The nanobody covers a patch of helices and loops on bacterial 6,7-dimethyl-8-ribityllumazine synthase, where exposed aromatic and aliphatic side chains lie beside a polar loop. All structures and outcomes here are computed, not measured, so the predicted effects on binding may be mistaken.

Target sequence: MIETFEGDHNAKGLRFGVVVSRFNDFITSNLLTGALEGFKESGVEETDLKILKVPGAFEIPQAAKKLCSTESFDAIVCLGAVIRGDTPHFDYICAETSRGIGQVGLDFNIPVLFGVLTTENLEQAVARSGSGSSNKGREAALAAVEMATMYKKL

Starting nanobody: QVQLQESGGGLVQPGGSLRLSCAASGRTDNVLYDSWFRQAPGKEREFVATAKVKDGEKFYADSVQGRFTVSRDNAKNTVYLQMNSLKPEDTAVYYCAITKEDDRGVVWLYWGQGTQVTVSS

Modelled complex:
Amino acid sequence: MIETFEGDHNAKGLRFGVVVSRFNDFITSNLLTGALEGFKESGVEETDLKILKVPGAFEIPQAAKKLCSTESFDAIVCLGAVIRGDTPHFDYICAETSRGIGQVGLDFNIPVLFGVLTTENLEQAVARSGSGSSNKGREAALAAVEMATMYKKL
Amino acid sequence: QVQLQESGGGLVQPGGSLRLSCAASGRTDNVLYDSWFRQAPGKEREFVATAKVKDGEKFYADSVQGRFTVSRDNAKNTVYLQMNSLKPEDTAVYYCAITKEDDRGVVWLYWGQGTQVTVSS
């Protein structure tokens, strides 16, 4: 039998950090709502959550690093929305945001979840920040629970 | 810089129609999307409709699909929301919005002042 470790959906007593950007705040506030519902469904108490709000997606990695540097968290969830315009700005922001979020998780050896929308248009962003299972903030929170609970078993 | 002003709201009976207008002024260059949102009392602001300026592609919230139509009159720099077959649950403050790219390439959402639509007997 191969020794196998899987996460679960019971995060009672675990601590989570959330970094959420304000650009496109209509979208990102919906992502945050979805994430908070995912945490609540997993048994996470409000006193075990900390939320940092940052201006835009570019600032997410540095805020996530700050959280990891100052407190012990079982996982961090990063939420943002970057919508493609007519210039290459979208590509640079998405590349650094994705790279930076990944690096923080590796550097601090804790799960840091990517819940940043990088969409070609407004419709995609709206569709991914609605109610229910299609909300990417909710998906990121549930993935954070799964990673954190799996890590606890190691 | 850009300013948006909605008009055309009012009281209408169920099954009726209204046409909302949104006049844009100031810096109106580099608009990517023309959009409508609404906010019912005690609820969060929700998406209603949008049109992509570049090619005219439109999409709508499921709750209004087939009943509402977004359009633009470029000569008047005005965006419209045609609302047909209105229901009491359509009662809300309606906001027009534009998605606009600034000089740095950052994409922003700009809001109008809002206009009240009330659907009741």
């Amino acid at each position: 039998m191969i020794e196998t470790f899987e996460g679960d959906h019971n995060a009672k007593g675990l601590r989570f950090g959330v970094v959420v950007s304000r650009f496109n705040d209509f979208i990102t506030s919906n992502l945050l709502t979805g994430a908070l519902e995912g945490f609540k469904e997993s048994g996470v108490e409000e006193t075990d959550l900390k939320i940092l709000k940052v201006p835009g997606a570019f600032e997410i990695p540095q805020a996530a690093k700050k959280l990891c540097s100052t407190e012990s968290f079982d996982a961090i969830v990063c939420l943002g929305a970057v919508i493609r315009g007519d210039t290459p700005h979208f590509d640079y922001i998405c590349a650094e945001t994705s790279r930076g979020i990944g690096q923080v998780g590796l550097d601090f050896n804790i799960p840091v979840l990517f819940g940043v929308l990088t969409t070609e248009n407004l419709e995609q962003a709206v569709a991914r920040s609605g109610s229910g299972s299609s909300n990417k903030g909710r998906e990121a929170a549930l993935a954070a629970v799964e990673m954190a609970t799996m890590y606890k078993k190691l | 810089q850009v300013q948006l002003q909605e008009s055309g709201g009012g009281l209408v009976q169920p099954g009726g129609s209204l046409r909302l207008s949104c006049a844009a002024s100031g810096r109106t260059d580099n608009v990517l999307y023309d959009s409508w949102f609404r906010q019912a009392p005690g609820k969060e602001r929700e998406f209603v409709a949008t049109a992509k300026v570049k090619d005219g592609e439109k999409f709508y919230a499921d709750s209004v699909q087939g009943r509402f139509t977004v359009s633009r009159d470029n000569a008047k720099n005005t965006v419209y929301l045609q609302m047909n077959s209105l229901k009491p649950e359509d009662t809300a403050v309606y906001y027009c919005a534009i998605t606009k790219e600034d000089d740095r390439g950052v994409v922003w959402l700009y809001w109008g002042q809002g206009t009240q639509v009330t659907v009741s007997s």

Numbering runs sequentially along each chain, without an antibody scheme. At the start, the binder's CDR3 reaches target Phe23, His89 and the Gly85–Thr87 loop. CDR1 and CDR2 meet target Asn121–Glu123, while the framework covers target Phe26 and Val126. Each mutant is compared with the parent, the best design so far.

## Mutant 1: E101G

E101G is inferior by the score. In the parent, Glu101 of CDR3 lies against target Gly85, Asp86 and Thr87, hydrogen bonding to the backbone of the last two and to the Thr87 side chain. With glycine, the binder has no reliable predicted placement. The glutamate probably anchors CDR3, despite the nearby negative charge of Asp86.

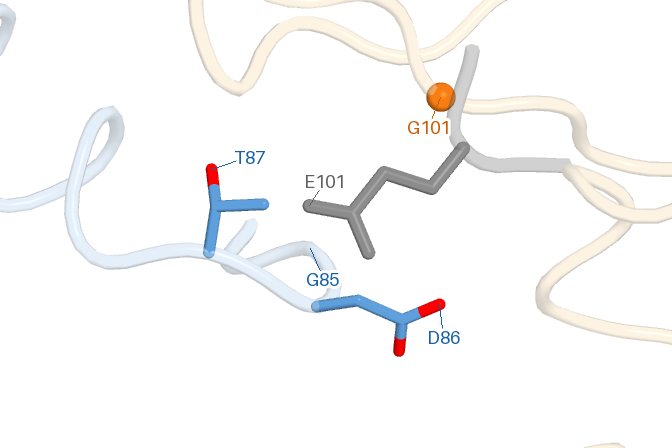
E101G beside target Gly85, Asp86 and Thr87, with the old side chain in gray, the new in orange and target residues in blue. Each close-up shows one of several predicted models, with close polar atoms joined by dashes; the description keeps to bonds found in a majority of the models.

## Mutant 2: F59G

F59G leaves the score about level, and the parent stays. Phe59 in CDR2 rests on target Glu123, which glycine only grazes. An aromatic ring against a charged surface residue apparently contributes little here.

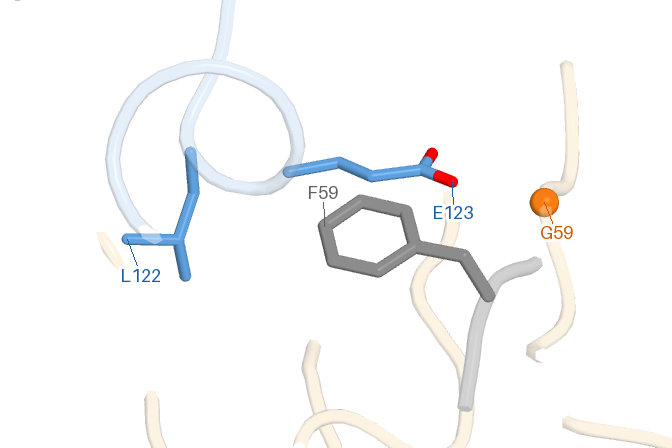
F59G near target Leu122 and Glu123.

## Mutant 3: T50G/V106W

By the score, T50G/V106W is far superior, and it becomes the parent. Trp106 in CDR3 keeps valine's contacts with target Phe23 and His89, extends to Ile93 and hydrogen bonds to His89. A broad ring with an NH donor plausibly suits this partly polar site. In CDR2, Gly50 gives up threonine's faint touch on target Leu122.

Elsewhere, binder Glu44 gains contact with target Gly130 and Ser131, hydrogen bonding to the latter, while binder Phe47 and Phe59 leave target Val126 and Glu123, respectively. Neither edit is tested alone, so the gain belongs to the pair.

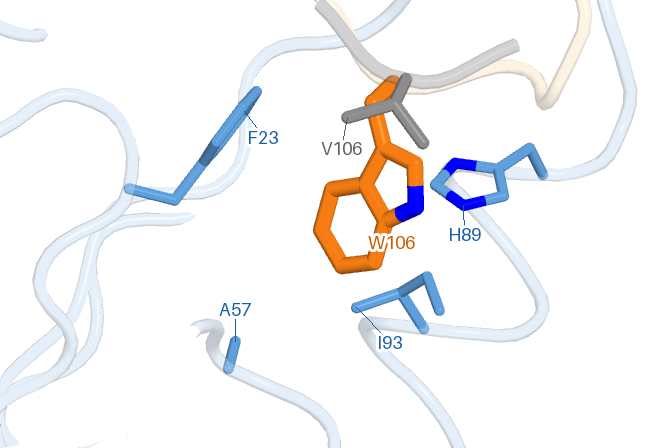
V106W among target Phe23, Ala57, His89 and Ile93.

## Mutant 4: W108Y/L109I

W108Y/L109I scores about the same as the parent and is not kept. Both CDR3 positions retain their partners: Tyr108 meets target Phe23, and Ile109 meets target Asn24, Ile83 and Leu122. Binder Tyr33 adds a hydrogen bond to the Leu122 backbone. The edits could each be neutral, or they could cancel.

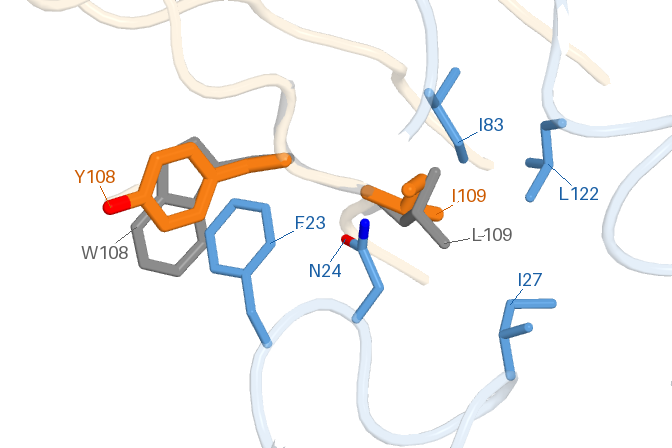
W108Y/L109I with target Phe23, Asn24, Ile27, Ile83 and Leu122.

## Mutant 5: A97Q

The score puts A97Q far below the parent. Ala97, at the base of CDR3, only brushes target Leu122. Glutamine presses against it, and binder Trp106 loses its hydrogen bond to target His89. A longer, polar side chain beside a leucine may be hard to accommodate and may shift the loop.

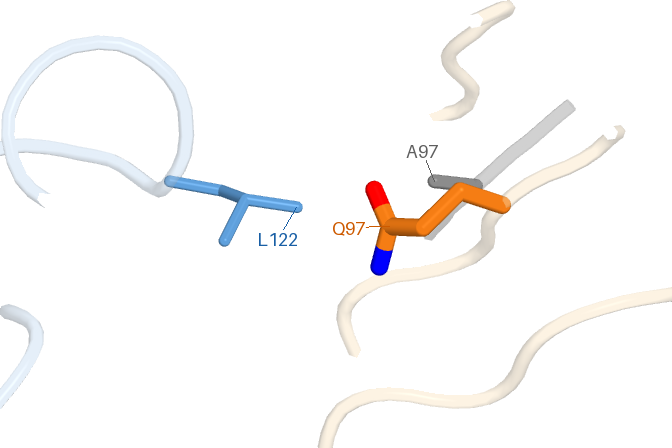
A97Q next to target Leu122.

## Mutant 6: L109I

L109I alone is superior by the score and is carried forward. Isoleucine keeps leucine's contacts with target Asn24, Ile83 and Leu122 and adds a backbone hydrogen bond to Asn24. Binder Tyr33 now lies against Leu122 and bonds to its backbone. Branching close to the main chain may help isoleucine settle this stretch of CDR3. In hindsight, W108Y seems to offset this benefit in mutant 4.

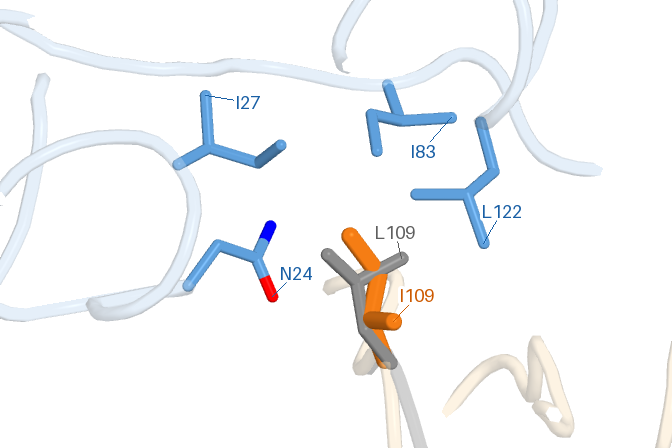
L109I among target Asn24, Ile27, Ile83 and Leu122.

## Mutant 7: G105I

G105I is far inferior by the score. Gly105 in CDR3 makes a backbone hydrogen bond to target His89, and with isoleucine the model finds no dependable binding arrangement. The loop probably needs glycine's small size or backbone freedom to approach so closely.

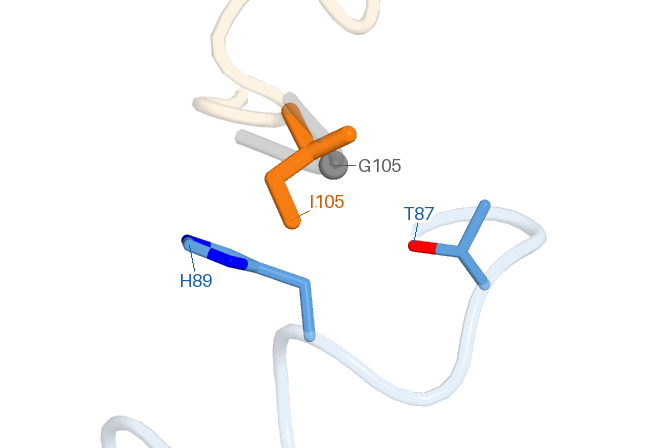
G105I near target Thr87 and His89.

## Mutant 8: R104S/W106V

With R104S/W106V, the score falls far short of the parent's. Serine, like arginine, only skims target His89. Val106 still meets target Phe23 and His89 but loses Ile93 and the hydrogen bond, while binder Leu32 picks up target Gly85. The contacts point toward the missing tryptophan, though R104S may share the cost.

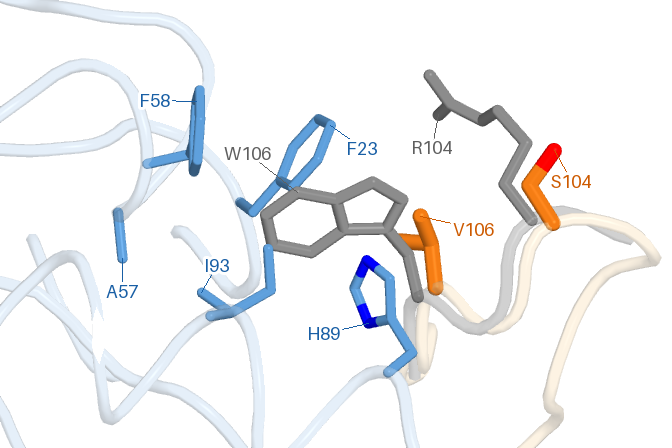
R104S/W106V with target Phe23, Ala57, Phe58, His89 and Ile93.

## Mutant 9: W106Y/W108L

W106Y/W108L ranks as inferior by the score. Tyr106 stays on target Phe23 and His89 but neither reaches Ile93 nor bonds to His89. Leu108 retains the Phe23 contact with a smaller side chain. Tyrosine does not reproduce tryptophan's interactions at 106, although either edit could account for the decline.

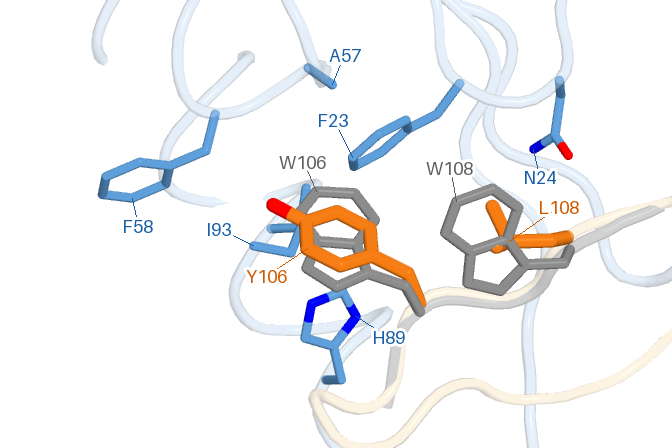
W106Y/W108L with target Phe23, Asn24, Ala57, Phe58, His89 and Ile93.

## Mutant 10: R104E/I109H

R104E/I109H proves far inferior by the score. Position 104 reverses charge but remains at the fringe of target His89. His109 touches target Ile83 and Leu122 but lets go of Asn24, and the backbone bonds from binder positions 107 and 109 to Asn24 both vanish. A polar ring may fit poorly between these aliphatic residues; the charge reversal cannot be judged separately.

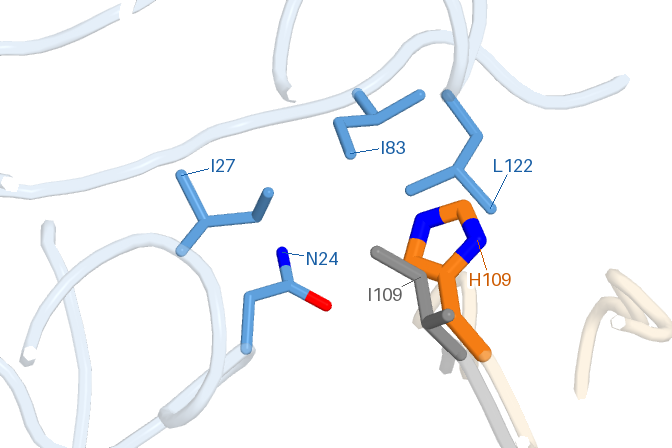
I109H among target Asn24, Ile27, Ile83 and Leu122.

## Mutant 11: E101K/G105R

The score rates E101K/G105R far inferior. The binder can no longer be placed with confidence, leaving no support for the parent's bonds from Glu101 to target Asp86 and Thr87 or from Gly105 to target His89. Lysine might seem a match for Asp86, but it cannot accept hydrogen bonds as glutamate does. Arginine also adds bulk at 105, so either edit could be responsible.

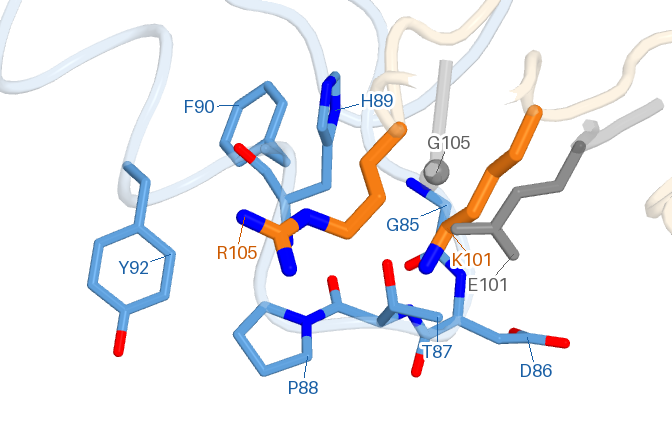
E101K/G105R laid onto the parent's pose, beside target Gly85, Asp86, Thr87, Pro88, His89, Phe90 and Tyr92.

## Mutant 12: D103S/W106V

D103S/W106V is inferior to the parent by the score. Neither aspartate nor serine at CDR3 position 103 holds a lasting target contact. Val106 again forfeits target Ile93 and the His89 hydrogen bond, and binder Leu32 again gains target Gly85. A second decline with valine supports a role for tryptophan, while its smaller size than in mutant 8 suggests the accompanying edits matter too.

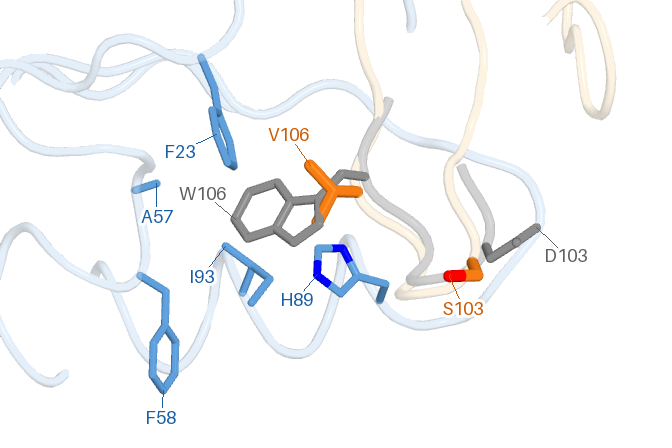
D103S/W106V with target Phe23, Ala57, Phe58, His89 and Ile93.

## Mutant 13: L32Q/V107Y

By the score, L32Q/V107Y is far inferior. In the parent, Leu32 of CDR1 rests on target Asp86, while Val107 of CDR3 contacts target Ile83 and bonds through its backbone to Asn24. The mutant's position on the target is uncertain. Tyrosine may crowd the valine's site, but glutamine's part is unresolved.

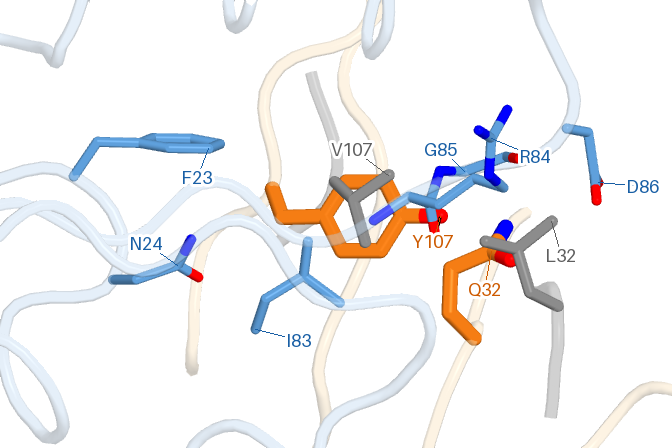
L32Q/V107Y with target Phe23, Asn24, Ile83, Arg84, Gly85 and Asp86.

## Mutant 14: G105L/I109M

G105L/I109M also comes out far inferior by the score. No trustworthy complex emerges to preserve the Gly105 bond to target His89 or the Ile109 contacts with target Asn24, Ile83 and Leu122. Isoleucine, arginine and leucine at 105 all accompany this result, consistent with a need for glycine. Methionine's own effect is hidden.

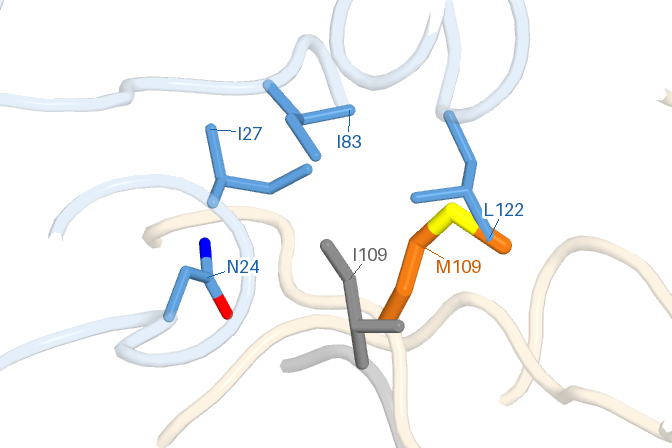
I109M laid onto the parent's pose, among target Asn24, Ile27, Ile83 and Leu122.

## Mutant 15: T99Y/I109V

For T99Y/I109V, the score drops steeply. Tyr99 in CDR3 lies against target Asn121 and Leu122, where threonine merely brushes Leu122, and binder Tyr33 loses its hold on both. The shorter Val109 keeps Leu122 but loses target Ile83 and Asn24, including the backbone bond. Binder Leu32 gains target Gly85. Crowding at 99 and underfilling at 109 are both plausible causes.

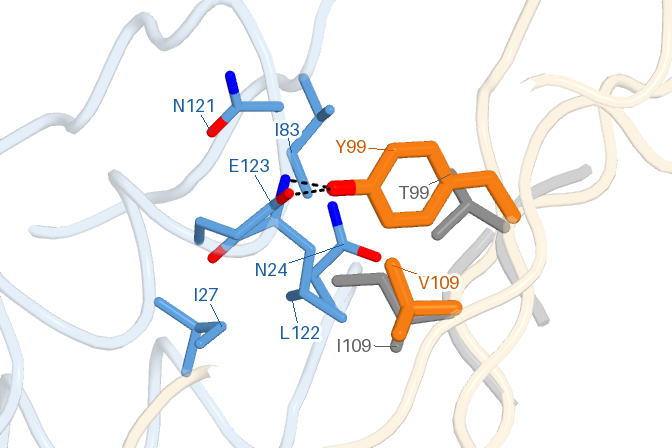
T99Y/I109V with target Asn24, Ile27, Ile83, Asn121, Leu122 and Glu123.

## Mutant 16: Y33H/R104L

Y33H/R104L is far superior by the score and becomes the parent. Tyr33 in CDR1 contacts target Asn121 and Leu122 and bonds to the Leu122 backbone, whereas histidine makes no persistent contact. Leu104 only grazes target His89, as arginine does. Binder Glu101 stops packing against target Thr87 but keeps its hydrogen bonds. The contacts do not explain the gain, and neither edit can claim it alone.

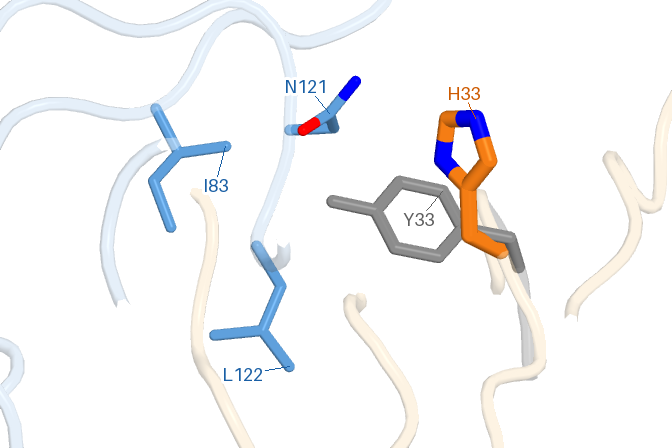
Y33H near target Ile83, Asn121 and Leu122.

## Mutant 17: V107I

V107I is inferior by the score, so the parent stands. Isoleucine keeps the backbone bond to target Asn24 and the contact with Ile83, and also reaches Arg84 and Gly85. The extra carbon may crowd that loop; a wider contact does not bring stronger predicted binding here.

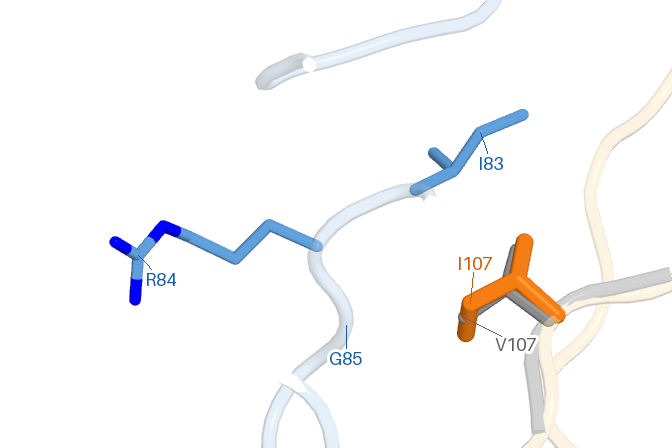
V107I beside target Ile83, Arg84 and Gly85.

## The resulting design

The best design is mutant 16, carrying Y33H/T50G/R104L/V106W/L109I. It is far superior to the start by the score, and its interface is predicted with confidence.

Final nanobody: QVQLQESGGGLVQPGGSLRLSCAASGRTDNVLHDSWFRQAPGKEREFVAGAKVKDGEKFYADSVQGRFTVSRDNAKNTVYLQMNSLKPEDTAVYYCAITKEDDLGWVWIYWGQGTQVTVSS

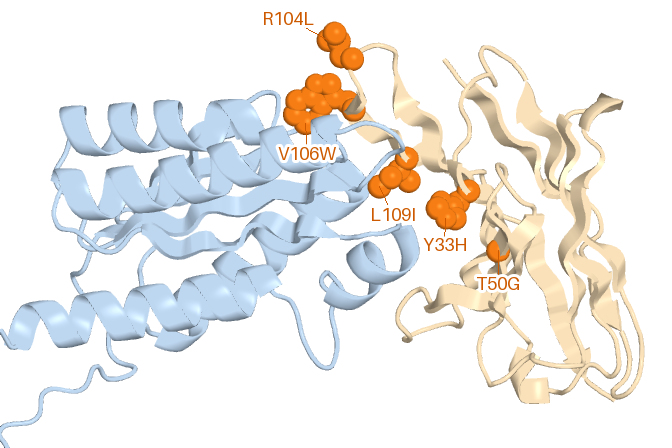
The whole final complex, with the target pale blue, the binder pale orange and side chains that differ from the start as orange spheres.

## What the target wants

The predictions favor a CDR3 that combines hydrogen bonds with closely fitted hydrophobic side chains. Binder Glu101 supplies acceptors for the target's Asp86–Thr87 loop, and Gly105 allows a backbone bond to target His89. Tryptophan at 106 spans target Phe23, His89 and Ile93, with Trp108 also on Phe23. Valine at 107 and isoleucine at 109 meet target Ile83 while their backbones bond to Asn24, and Ile109 reaches Leu122 as well.

Around this core, binder Phe37, Arg45, Phe47 and Trp111 cover target Phe26, Leu122, Glu123 and Val126, and binder Glu44 meets target Gly130 and Ser131, though no edit tests these framework positions. The binder's Phe59 and Tyr33 contacts appear dispensable.

The predictions argue against removing Glu101, adding a side chain at 105, enlarging Val107 or placing glutamine at 97. Replacing Trp106 or Ile109 also looks unfavorable, though that evidence comes from paired edits. On this surface, modelled binding seems to depend more on fit than on added contacts.